User: The target is a DUF5666 domain-containing protein from Flavilitoribacter nigricans, possibly just one domain of it, and the binder is an antibody Fv.

Target sequence: MSMTRLLAALGLFMLTLNACSAPEKAPDHFIKGTVEGIQNGKDGYTAKIKTEDNETYFVTVSTANLSDPTQYKAVEIGSVIEVQGDEWTMGEDKQITVRQMK

Starting binder: VH: QVQLLESGAVLARPGTSVKISCKASGFTDNIDFTHWVKQRPGQGLEWIGGNDQAFDRKMYDPKFQGRVTITADTSTSTVFMELSSLRSEDTAVYYCARGLDPNFHYWGQGTLVTVSS VL: DIQMTQSPSSLSASVGDRVTITCKASQDVGRVLSWYQQKPEKAPKSLIYYTDNLADGVPSRFSGSGSGTDYTLTISSLQPEDFATYYCLQQKKTPFTFGGGTKVEIK

Where is the site?

Model: It spans strands carrying the target's Thr46, Phe58, Trp88 and Met90, plus the Gly41–Gly44 loop. Binder residues are marked VH or VL, numbered sequentially along each chain; unmarked residues are the target's. All structures and outcomes here are computed, not measured.

User: So if I introduce VH F55S, VH R57N and VL K92T, does predicted binding go down?

Model: Yes, it drops sharply. In the parent sequence, the best so far, VH Phe55 lies across Gly37–Gln39, Thr46–Lys48 and Phe58. VH Arg57 forms a salt bridge with Asp93, and VL Lys92 hydrogen-bonds to the backbone of Glu87 and Thr89. The variant has no reliable placement, so its contacts are unknown.

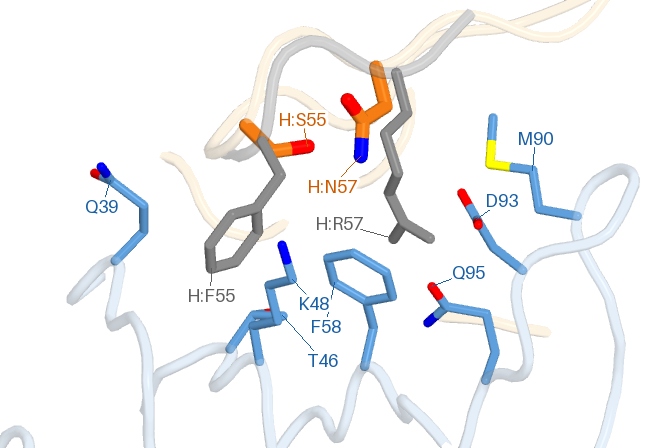
VH F55S and R57N overlaid on the parent pose, with old side chains gray, new ones orange, and target residues, including Phe58 and Asp93, blue. Dashes in these pictures mark polar contacts in a single prediction; a bond that most other predictions lack is treated as absent in the text.

User: Is VH F33I predicted to be a gain-of-affinity edit?

Model: No, it reduces predicted affinity. Isoleucine still touches Trp88 and Met90 from CDR-H1, but a flat aromatic ring probably fits them better than a branched chain.

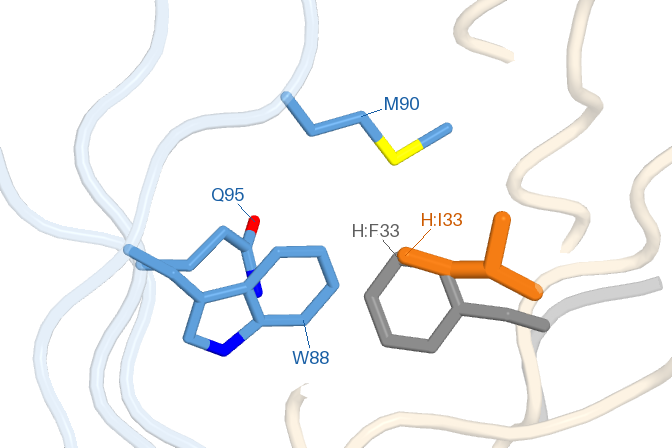
VH F33I beside target Trp88 and Met90.

User: If you tried VH N30T, VH I31Y and VL F96A, what would you anticipate for binding?

Model: A predicted decline. VH Thr30 remains peripheral, and VH Tyr31 adds Gly41 and Thr60 to isoleucine's contacts with Gly44 and Tyr45. VL Ala96, however, cannot reach Trp88 as phenylalanine does, which may outweigh those additions.

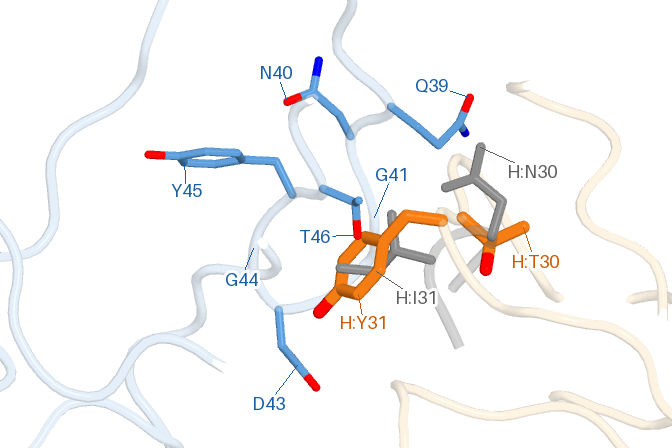
VH I31Y and N30T near target Gly41, Gly44 and Tyr45.

User: Does modelled binding fall with VH F33N, VL Y50W and VL K93R?

Model: Yes, steeply. VL Trp50 extends from Asp86 to Thr97 and Arg99, but VH Asp101 loses its salt bridge to Arg99. VL position 93 only grazes Thr89 either way. Small, polar VH Asn33 gives up Trp88 and most contact with Met90, a plausible cost.

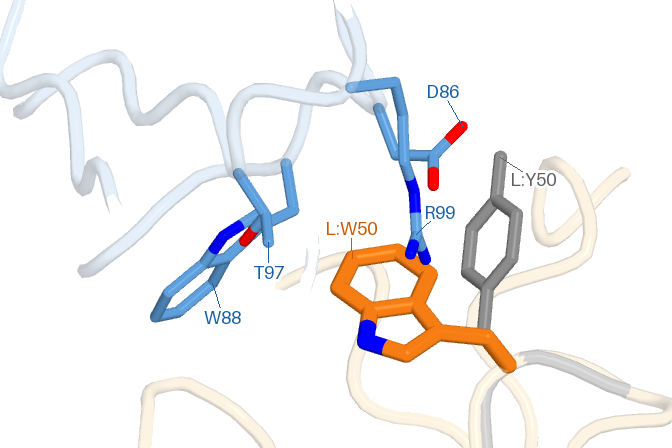
VL Y50W near target Asp86, Thr97 and Arg99, with the parent overlaid on the new pose.

User: Does VH A54T improve predicted affinity?

Model: No, it lowers it. Both side chains rest against Gln39 from CDR-H2, and the contacts don't explain the decline.

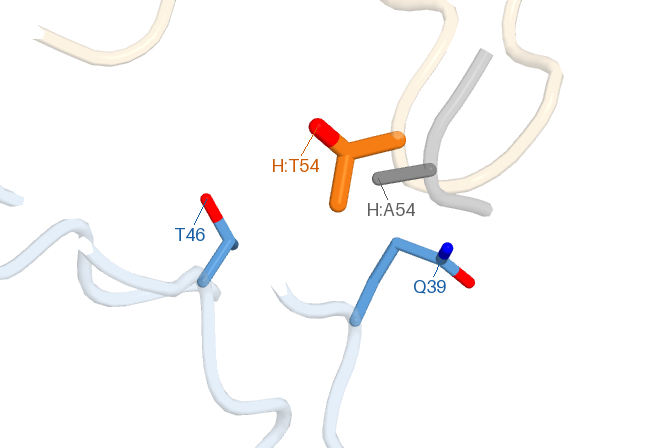
VH A54T beside target Gln39 and Thr46.

User: What would you expect from VH T28I, F33I and L100H?

Model: Weaker predicted binding. VH Ile28 loses a faint contact with Lys42, while VH His100 sits closer against Thr60 than leucine does. VH Ile33 keeps Trp88 and Met90 but is already unfavorable alone, and the salt bridge to Arg99 disappears.

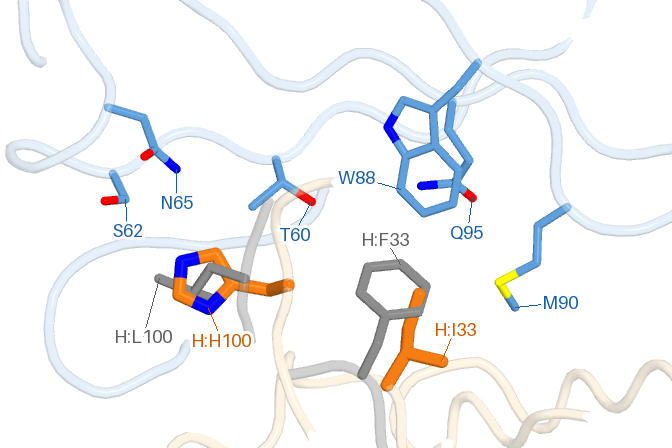
VH L100H and F33I near target Thr60, Trp88 and Met90.

User: If I introduce VH F27D, VH F55Y and VL K92R, does predicted binding go down?

Model: Yes, by a lot. VH Asp27 trades packing on Lys42 for a salt bridge. VH Tyr55 hydrogen-bonds to the Gly37 and Thr46 backbone but leaves Ile38 and Ala47. VL Arg92 keeps the bond to Glu87 and loses Thr89, and the Arg99 salt bridge breaks. The new polar contacts may not repay the cost of shedding water.

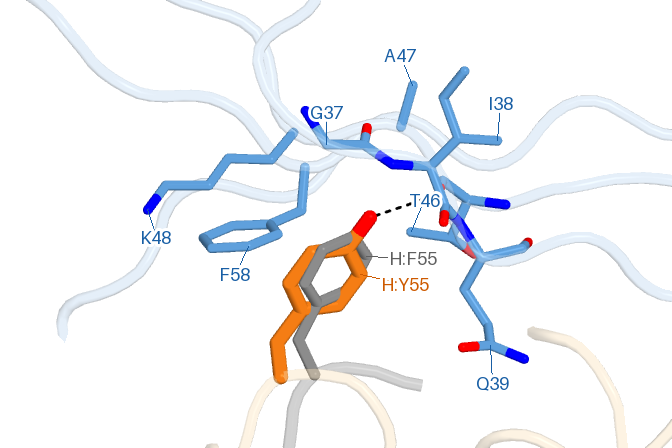
VH F55Y among target Gly37, Thr46, Lys48 and Phe58.

User: Is VH I31N with F33I and R57T a predicted affinity gain?

Model: No, it is a large predicted loss. VH Asn31 keeps Tyr45 but loses Gly44, and VH Ile33 stays on Trp88 and Met90. Short, neutral VH Thr57 gives up arginine's salt bridge to Asp93, hydrogen bond to Gln95 and packing on Phe58 and Met90, probably adding to the cost of F33I.

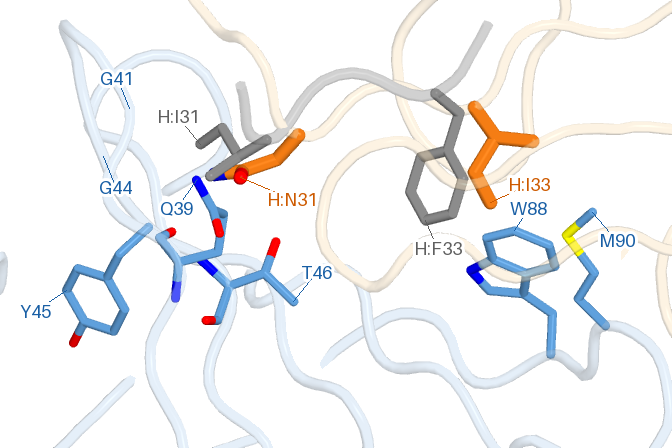
VH I31N and F33I near target Tyr45, Trp88 and Met90.

User: What outcome would you anticipate for VL V32L?

Model: A predicted improvement. Valine in CDR-L1 only brushes Glu87, whereas the longer leucine reaches Asp86 and Trp88, apparently filling space beside the tryptophan. This edit joins the parent sequence.

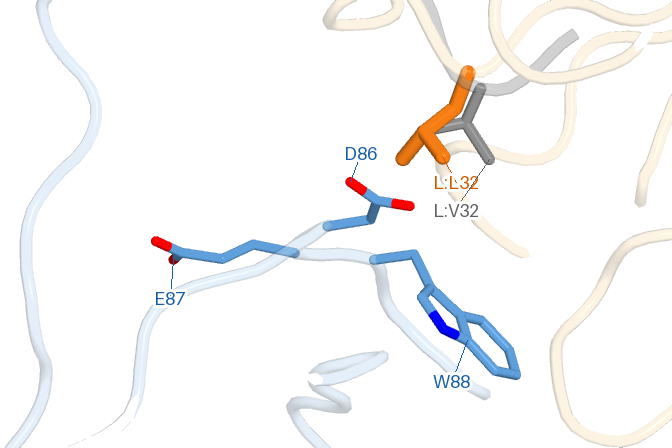
VL V32L beside target Asp86, Glu87 and Trp88.

User: Does modelled binding drop with VH I31N, K58T and D101A?

Model: Yes, it drops. VH Asn31 leaves Gly41, Gly44 and Tyr45 for Gln39 and Asn40, and VH Asp29 loses its hydrogen bond to Lys42. VH position 58 stays marginal at Met90. VH Ala101 touches Trp88 and bonds to Thr97 through its backbone, but cannot pair with Arg99, which may contribute.

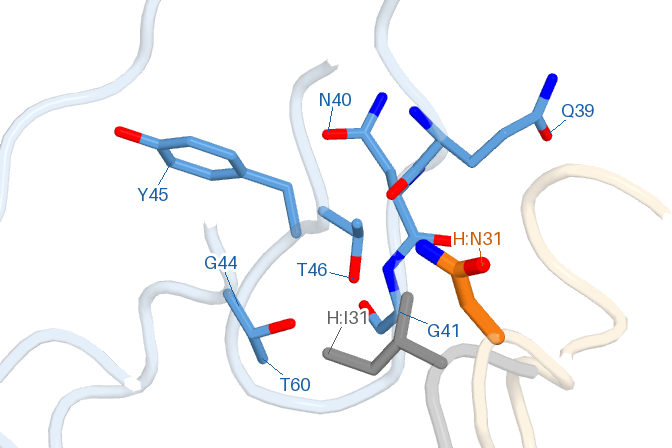
VH I31N near target Gln39, Asn40 and Tyr45.

User: Do VH I31E, VL Y50S and VL T94V raise predicted affinity?

Model: No, they reduce it greatly. The binder shifts, and VH Glu31 abandons the Gly41–Tyr45 stretch. VL Ser50 scarcely reaches Asp86, where tyrosine packs. VL Val94 lacks threonine's hydroxyl, and the hydrogen bonds to the Thr89 and Gly91 backbone disappear. Any of these losses could matter.

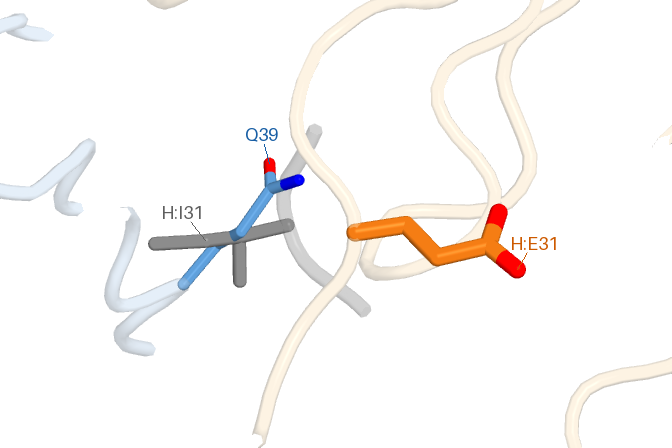
VH I31E near target Gln39, with the parent overlaid on the new pose.

User: If you tried VH D29E, F55M and R57L, what would you expect?

Model: A steep predicted decline. The binder moves, and VH Glu29 loses Gly41 and Lys42. VH Met55 retains only Thr46 from phenylalanine's broad patch, while VH Leu57 makes none of arginine's contacts. Hydrophobicity alone seems a poor substitute for their shape and charge.

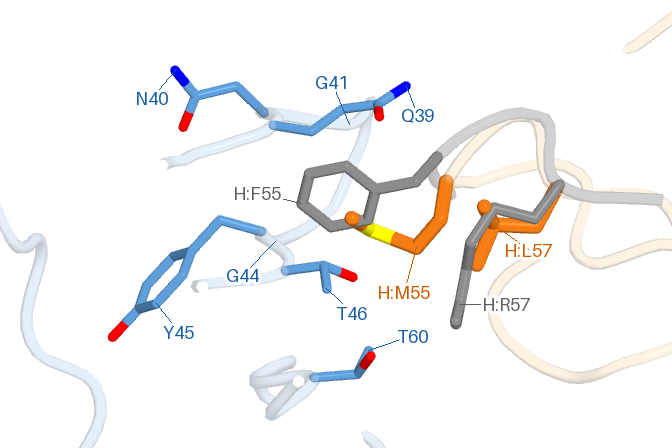
VH F55M and R57L with target Gln39, Tyr45 and Thr46, the parent overlaid on the new pose.

User: So if I introduce VH I31N, K58T and F104M, does predicted binding go down?

Model: No, it goes up. VH Asn31 now hydrogen-bonds to Asn65, and CDR-H1 rearranges: the backbones of VH Phe27 and VH Asn30 bond to Lys42 and Asp43, while VH Asp29 releases that loop. VH Thr58 still only grazes Met90, and neither residue at VH position 104 holds a target contact. I31N and K58T also appear in the unfavorable trial with D101A, so their effect may depend on context, and no edit earns sole credit. All three join the parent sequence.

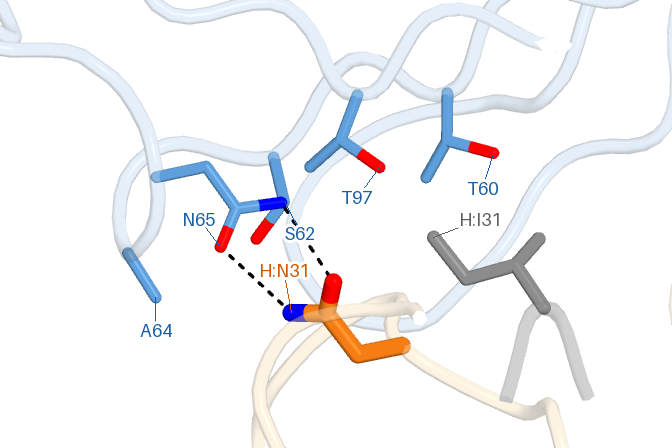
VH I31N near target Ala64 and Asn65, with the parent overlaid on the new pose.

User: Are VH F27D, VH L100H and VL T94N together a predicted gain?

Model: No, predicted affinity falls markedly. VH Asp27 forms a salt bridge with Lys42, but the binder shifts and VH Asn30 loses Gly41, Asp43 and Gly44. VH His100, like leucine, makes only glancing contacts. VL Asn94 keeps a bond to Thr89 but loses the one to Gly91. The added charge pair apparently cannot compensate.

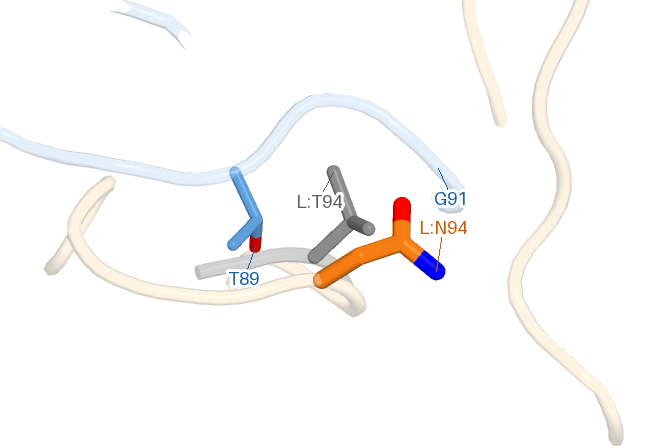
VL T94N near target Thr89 and Gly91, with the parent overlaid on the new pose.

User: What would you anticipate for VL F96K?

Model: A large predicted decline. Phenylalanine in CDR-L3 packs against Trp88, which lysine hardly touches. The binder shifts, and CDR-H1 loses its bonds to Lys42 and Asp43. A flexible, charged chain probably suits this spot poorly.

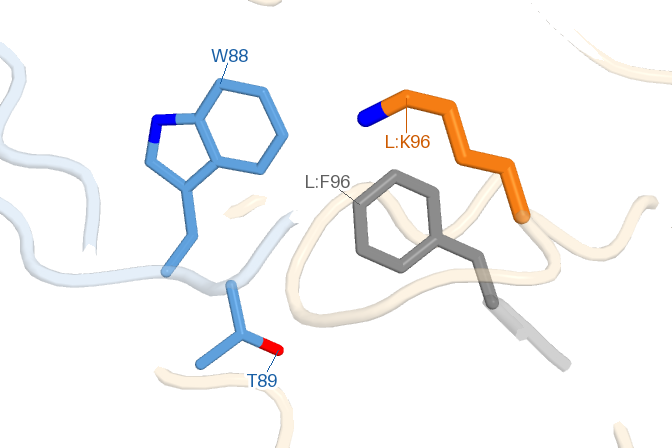
VL F96K beside target Trp88 and Thr89.

User: Which design is best overall?

Model: The one carrying VL V32L and VH I31N, K58T and F104M. It is predicted to bind better than the start, with a confidently modelled interface.

Final sequence: VH: QVQLLESGAVLARPGTSVKISCKASGFTDNNDFTHWVKQRPGQGLEWIGGNDQAFDRTMYDPKFQGRVTITADTSTSTVFMELSSLRSEDTAVYYCARGLDPNMHYWGQGTLVTVSS VL: DIQMTQSPSSLSASVGDRVTITCKASQDVGRLLSWYQQKPEKAPKSLIYYTDNLADGVPSRFSGSGSGTDYTLTISSLQPEDFATYYCLQQKKTPFTFGGGTKVEIK

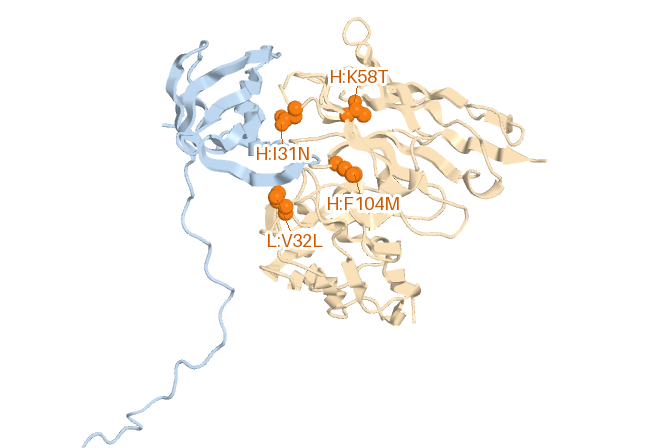
The final complex, with the target pale blue, the binder pale orange and the changed side chains as orange spheres.

User: What does this target want from a binder?

Model: The predictions favor hydrophobic cover around Trp88 and Met90: phenylalanine at VH 33 and VL 96, and leucine at VL 32, each supported by a single-edit trial. They also prefer alanine to threonine at VH 54.

Combined edits suggest, less firmly, keeping VH Phe55 against Thr46 and Phe58, VH Arg57 paired with Asp93, VL Tyr50 on Asp86, and VL Lys92 and VL Thr94 bonded to the backbone between Glu87 and Gly91. In the best design, VH Asn30 holds the Gly41–Tyr45 stretch and VH Asn31 bonds to Asn65.

The predictions argue against shrinking the aromatic contacts, placing lysine at VL 96, or trading established packing and backbone hydrogen bonds for a new salt bridge.